Client: The target is molybdopterin converting factor from Ignicoccus.

Target sequence: MKVKVRFYAYLREKIKEKDEFECDCKTAKELFEELLRRYPELQREREEYKDSGLELGVLINGRDWRHLGEIEGDEVKVSVFPPAAGG

Starting minibinder: PIRLEDFSEEEREEAIEGVSEELEKEGYKVKTEKDLEKVKEALNEFAARYMGDDEGLEIEDAEDLVALVNWLVENYGEKFEKILKKYLNQ

Modelled complex:
């Protein structure tokens, strides 16, 4: 499976704007975990905001990964948004 | 920031449909391109306030825009709704 990922907002400076990679992920959960392994900055953001209940936005083909099971197709688009804690 | 002039007419129509489906559950009407412009302004303001961003959201298609709206409603509904009301309510 080819994954095209785009990082938004301040994640573009912290990580990068875009990336591509191959993975044998079959489920949204597997892809999410792969993203955390490839981009350790994401896990750090999750830990920083864990007690606030704020969460990363990880959208797989336009849908929140938490509502998806199996991923269909040979290519997926992932959009990653930071926890929205600013203000 | 999100710029709807970067969307094709087809993409804007898809965005209206997708955003309408989600926001009507919350009591907001999104039927026209003017309504979609207001949603775009709300999204850009949200990003500027809460995502620490000087370039904002460079979203280029309807799928990502609808996905962002859905995610914000689910996870940041109070913060997002306050901004949405400013743009969509009279």
């Amino acid at each position: 499976m080819k994954v095209k990922v785009r990082f938004y907002a301040y994640l573009r400076e912290k990580i990068k704007e875009k990336d591509e990679f191959e993975c044998d992920c079959k489920t949204a959960k597997e892809l999410f975990e792969e993203l955390l392994r490839r981009y350790p900055e994401l896990q750090r953001e999750r830990e920083e905001y864990k007690d606030s209940g704020l969460e990363l936005g990880v959208l797989i083909n336009g849908r929140d990964w938490r509502h998806l099971g199996e991923i269909e197709g040979d290519e997926v688009k992932v959009s990653v948004f930071p926890p929205a804690a600013g203000g | 920031p999100i710029r709807l002039e970067d969307f094709s007419e087809e993409e804007r129509e898809e965005a209206i449909e997708g955003v309408s489906e989600e926001l009507e559950k919350e009591g907001y009407k999104v039927k026209t391109e003017k309504d979609l412009e207001k949603v775009k302004e709300a999204l850009n303001e949200f990003a500027a306030r809460y995502m620490g961003d000087d370039e904002g959201l460079e979203i280029e298609d309807a799928e990502d825009l609808v996905a962002l709206v859905n995610w914000l409603v689910e996870n940041y509904g109070e913060k997002f709704e306050k901004i949405l009301k400013k743009y969509l309510n009279q």

Consultant: All structures and binding changes here are computed predictions, unconfirmed by measurement.

Client: The first round makes binder edits D64E and A67G. D64 hydrogen-bonds to target Y8 and S79 and salt-bridges target K77; A67 rests against target L59 and G62. Is this an improvement?

Consultant: Yes, a predicted improvement, and it becomes the template. E64 keeps both hydrogen bonds and leans on target Y8, though it and binder E63 lose their bridges to target K77. G67 only grazes alanine's former partners. Removing a methyl may let helix 3 settle better, but either edit could be responsible.

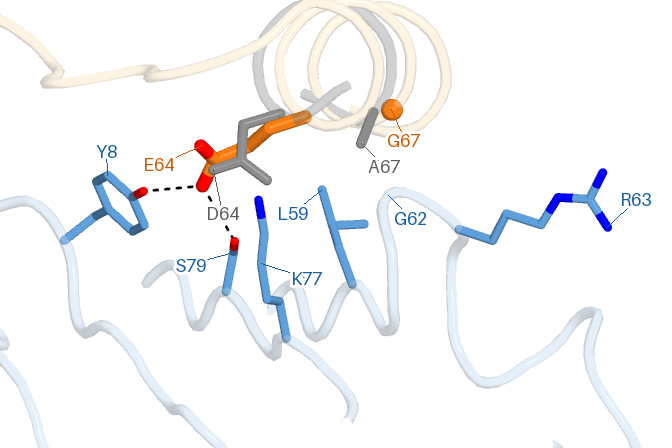
D64E and A67G near target Y8, L59, G62 and S79, with old side chains gray, new ones orange and target residues blue. Only one of the repeated predictions is pictured each time, with dashes for its possible hydrogen bonds; the description keeps to bonds found in a majority of the models.

Client: Next come E17K, D53S and D61R. Binder E17, in helix 1, has no steady contact; loop residues D53 and D61 salt-bridge target R12 and K77, respectively. Which way does binding move?

Consultant: Upward, in the prediction, so all three join the template. Both bridges go, K17 stays free, and R61 sits near the like-charged target K77. However, binder G56 gains a backbone hydrogen bond to target A9, and binder E58 switches from target R6 to R12. A resettled loop may outweigh the losses.

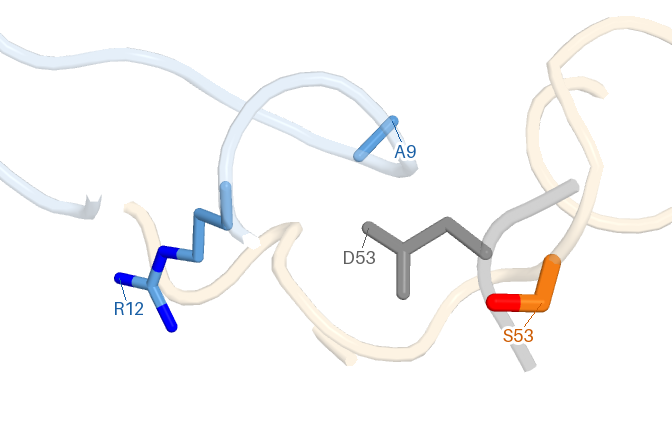
D53S beside target A9 and R12.

Client: How would you characterise the loop edits E55S and I59V? Binder E55 has no lasting contact, while I59 lies against target Y8 and F81.

Consultant: Unfavourable: modelled binding suffers greatly. S55 hydrogen-bonds to target R12, but V59 scarcely reaches target Y8 and leaves F81, and backbone bonds to target A9 and G87 disappear. Valine may be too short to span both rings.

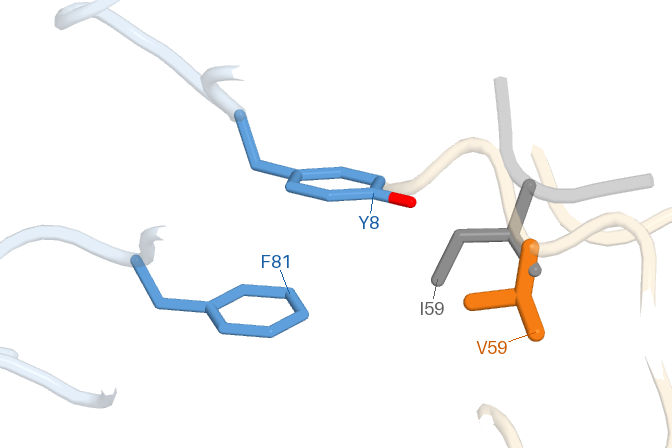
I59V beside target Y8 and F81.

Client: Rate R49V, G56S and W71S for affinity. Binder R49 and G56 make backbone bonds to target G87 and A9, respectively; W71, in helix 3, covers target L56, G57 and F81.

Consultant: Strongly negative, by prediction. No reliable binding arrangement emerges, so new contacts are unknown. Losing tryptophan's broad nonpolar face is a plausible cause, though the other edits may contribute.

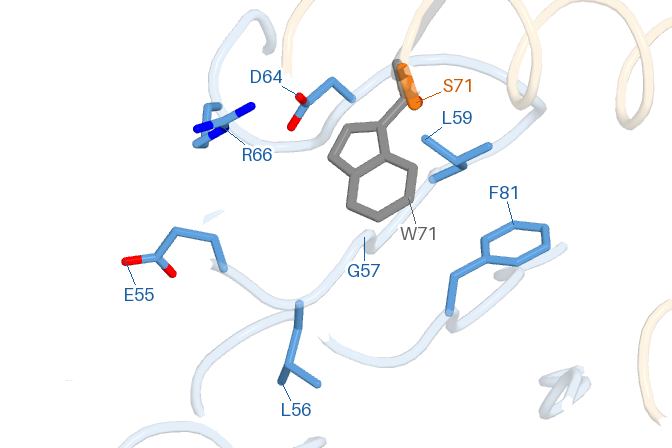
W71S laid onto the template's pose, near target L56, G57, L59 and F81.

Client: Do E58D and G67E give the target a stronger partner? Binder E58 salt-bridges target R12, and G67 skims target L59 and G62.

Consultant: No, a far weaker one is expected, and its placement is uncertain. Glutamate may crowd the tight spot at binder position 67, while the shorter aspartate may reach target R12 less easily.

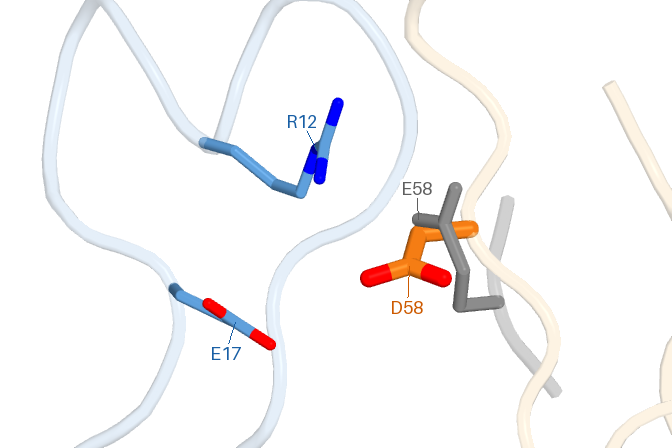
E58D near target R12 and E17.

Client: With M51F and G67A, would the binder hold on more firmly? Its loop residue M51 touches target A9, P82 and A84; G67 brushes target L59 and G62.

Consultant: No, much less firmly, as modelled. F51 keeps methionine's partners and A67 presses on target G62, but binder I59 loses target F81, and binder E63 leaves target N61 and G62 for K77. Added bulk at either site may shift the binder.

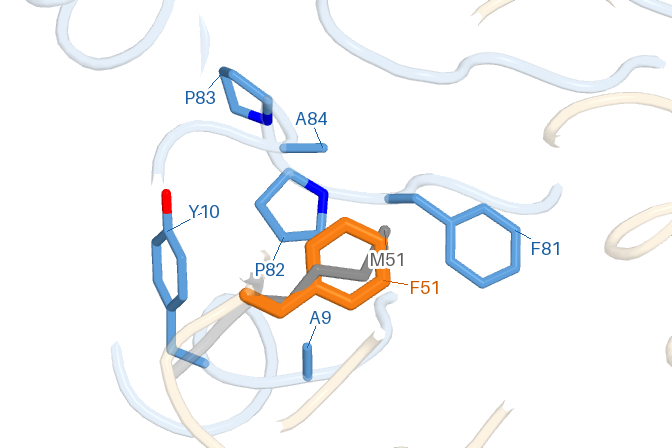
M51F among target A9, F81, P82 and A84.

Client: Are binder edits E14K and G77K an improvement? These positions, in helices 1 and 4, have no steady target contact.

Consultant: Yes, a computed improvement, and both enter the template. Neither lysine makes a steady contact either, so the contacts don't explain the gain.

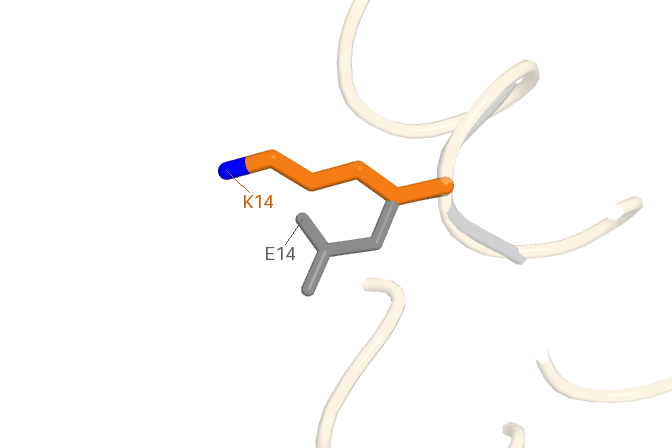
E14K, with no target residue close enough to draw.

Client: Where would Y50K and G56D move binding? Binder Y50, in helix 2, lies along target A84, G86 and G87, with backbone bonds to A85 and G86. Binder G56 bonds to target A9's backbone.

Consultant: Sharply downward, the prediction says, with no dependable docking. The tyrosine ring may steady the target's tail for backbone pairing, and glycine may permit a loop shape that other residues resist.

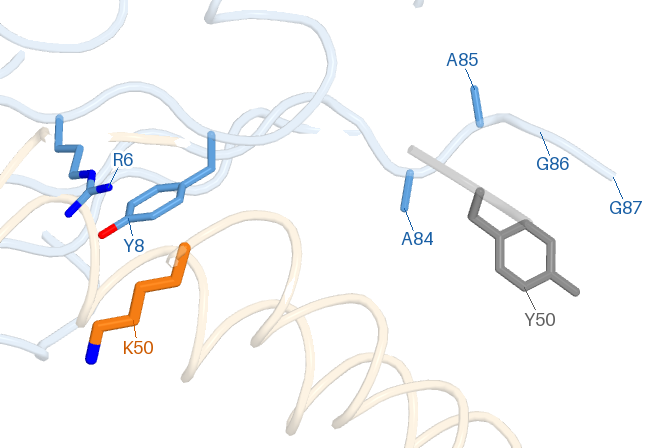
Y50K laid onto the template's pose, near target A84 through G87.

Client: What is the effect of M51Y, G56W and I59F? In the binder's loop, M51 touches target P82 and A84, G56 bonds to target A9, and I59 meets target Y8 and F81.

Consultant: Unfavourable: predicted binding suffers. Y51 adds a hydrogen bond to target P82's backbone, W56 spreads over target Y8, A9, R12 and F81, and F59 retains both rings. Yet backbone bonds to target A9 and A85 vanish, and binder L57 loses target F81. The larger rings may displace their neighbours.

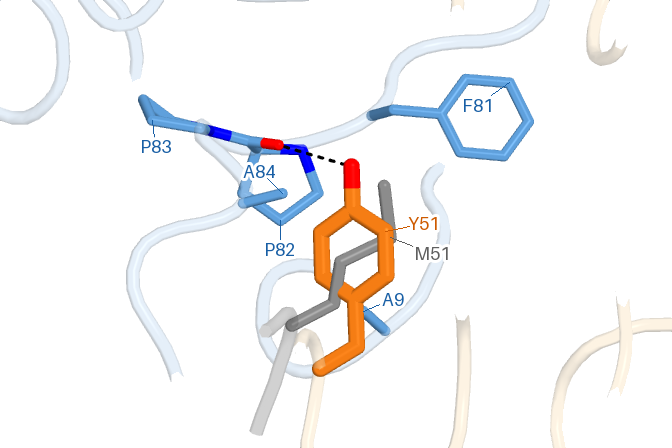
M51Y near target A9, P82 and A84.

Client: How do M51A and E74N rate for affinity? Binder M51 contacts target P82 and A84. E74, in helix 3, touches and hydrogen-bonds to target H67, near the like-charged target D64.

Consultant: Very negative, most likely; the prediction finds no convincing fit. Alanine may leave a gap, and asparagine may fall short of target H67.

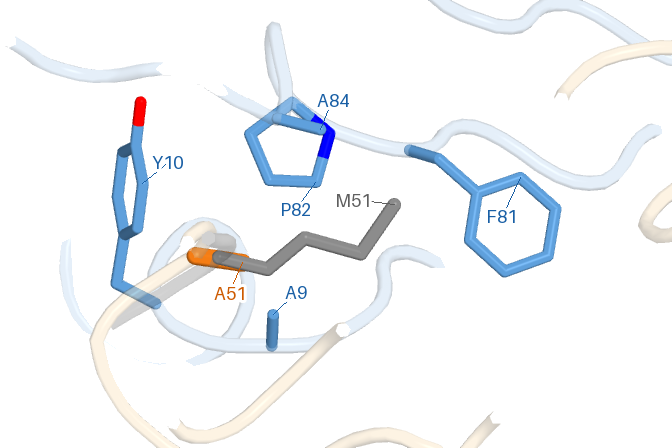
M51A near target A9, P82 and A84.

Client: Would R49A and E74L make a stronger partner? Binder R49 now only grazes target G86 and G87; E74 has its hydrogen bond to target H67.

Consultant: No, a much weaker one in the model. A49 makes a backbone bond to target G87, and L74 still touches target H67, but that hydrogen bond is gone and binder W71 loses target L59. The polar bond may matter more than relieving repulsion from target D64, though neither edit appears alone.

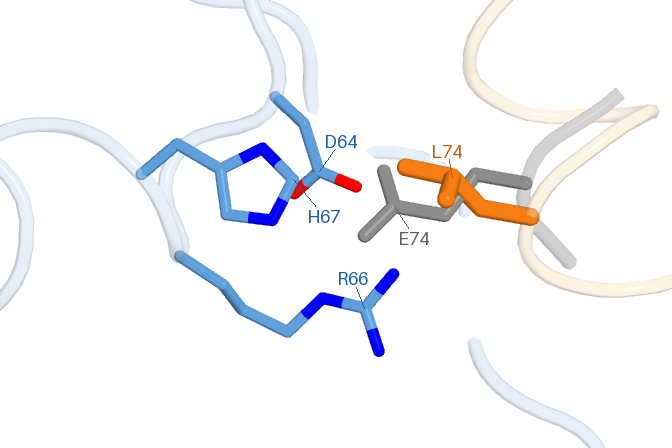
E74L beside target D64, R66 and H67.

Client: Would L57D and Y76M tighten the hold? Both are in binder loops: L57 rests on target F81, while Y76 touches target L54 and A84 and hydrogen-bonds to the target backbone at E55 and A84.

Consultant: No, the predicted hold is far looser. D57 gains target Y8, A9 and a salt bridge to R12, but M76 keeps only target L54, and binder positions 57 and 71 both lose target F81. The new polar contacts apparently cannot replace nonpolar cover and tyrosine's hydrogen bonds.

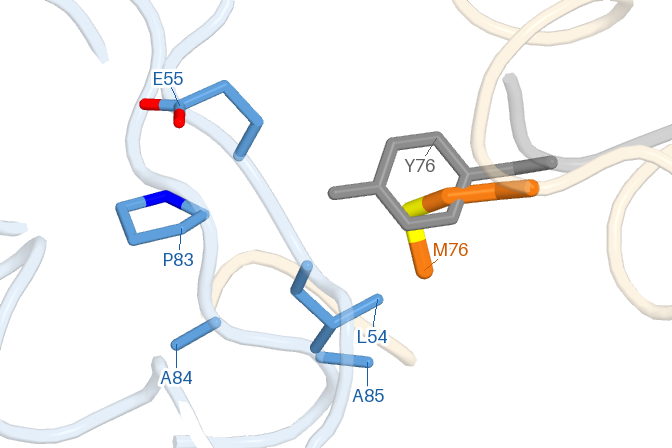
Y76M near target L54, E55 and A84.

Client: Do M51E and N75E improve binding? Binder M51 sits against target P82 and A84; N75, in helix 3, hydrogen-bonds to target R66.

Consultant: No, a large predicted regression, without a trustworthy bound structure. Glutamate might suit target R66, but burying a charge against proline and alanine is probably costly.

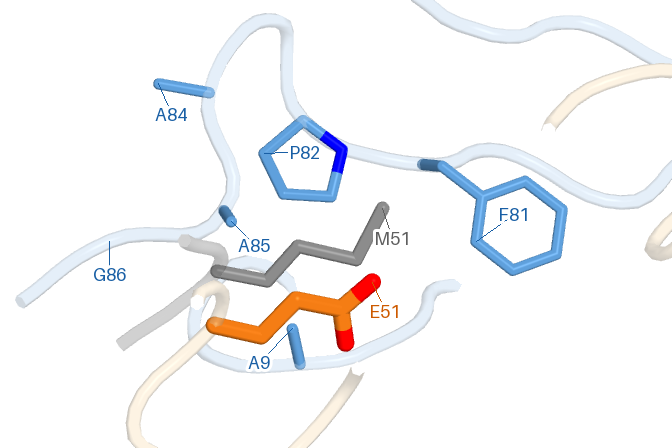
M51E near target F81, P82 and A84.

Client: In what direction do R49K, Y50I and L57V take binding? Binder R49 brushes the target's tail, Y50 pairs with its backbone, and L57 touches target F81.

Consultant: Steeply downward, as computed, and the binder's position is unresolved. Isoleucine and valine remain nonpolar but branch near the backbone, so shape may matter as well as greasiness.

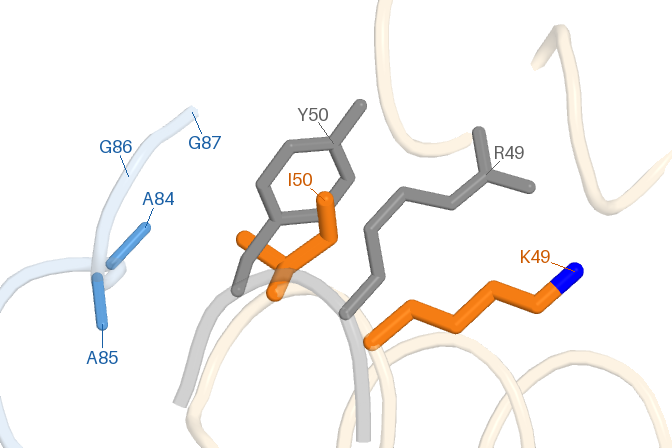
Y50I and R49K beside target A84 through G87.

Client: Characterise G56D, G67A and K79Y. Binder G56 bonds to target A9, G67 skims target L59 and G62, and K79, in helix 4, hydrogen-bonds to target A84's backbone.

Consultant: Highly unfavourable: expected binding suffers, and no credible complex forms. Both glycine sites may lack room for side chains, and lysine's bond may be missed; these causes cannot be separated.

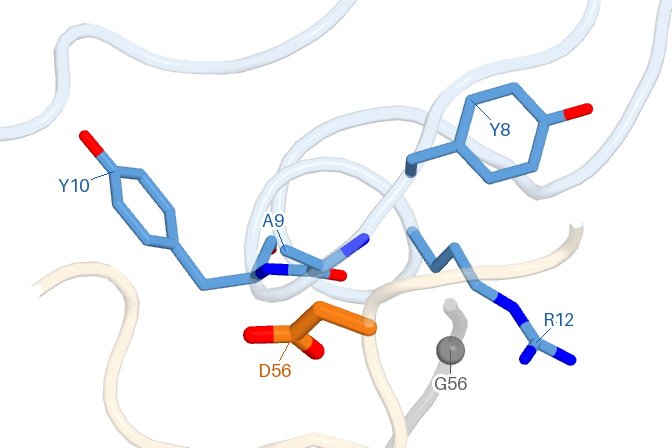
G56D laid onto the template's pose, near target Y8, A9 and R12.

Client: Are E13K, R61D and G67A positive, negative or null? Binder E13, in helix 1, has no stable contact; R61 lies near target K77, and G67 lightly meets target L59 and G62.

Consultant: Strongly negative for predicted affinity. K13 and D61 find no steady partner. A67 presses on target G62, while binder I59 loses target F81 and binder E63 loses target N61. The same losses accompany M51F with G67A, which casts suspicion on the methyl.

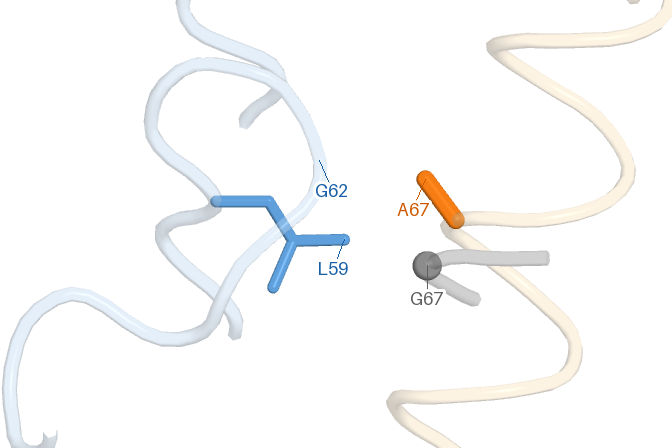
G67A beside target L59 and G62.

Client: Which design is best overall, and what does this target want?

Consultant: The template carrying E14K, E17K, D53S, D61R, D64E, A67G and G77K, which is predicted to be far better than the start and has a confidently modelled interface: PIRLEDFSEEEREKAIKGVSEELEKEGYKVKTEKDLEKVKEALNEFAARYMGSDEGLEIERAEELVGLVNWLVENYKEKFEKILKKYLNQ

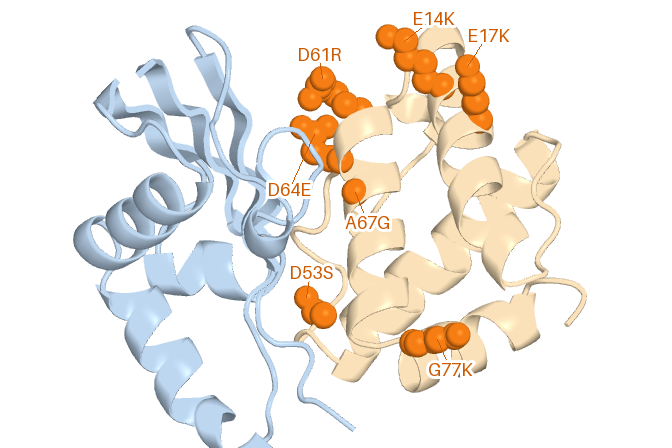
The final complex, with the target pale blue, the binder pale orange and side chains differing from the start as orange spheres.

Consultant: The predictions favour nonpolar cover around target F81 from binder L57, I59, L68 and W71. Along the target's tail, P82 to G87, they favour binder aromatics F46, Y50 and Y76, plus flexible, uncharged M51. They also favour glycine at binder positions 56 and 67, and hydrogen bonds from binder E74, N75 and K79 to target H67, R66 and A84, respectively.

They disfavour replacing those glycines, shrinking or charging the nonpolar anchors, and crowding the loop with rings. Salt bridges appear more expendable than close fit and backbone pairing. Because every round combines edits, each single-position preference remains an inference.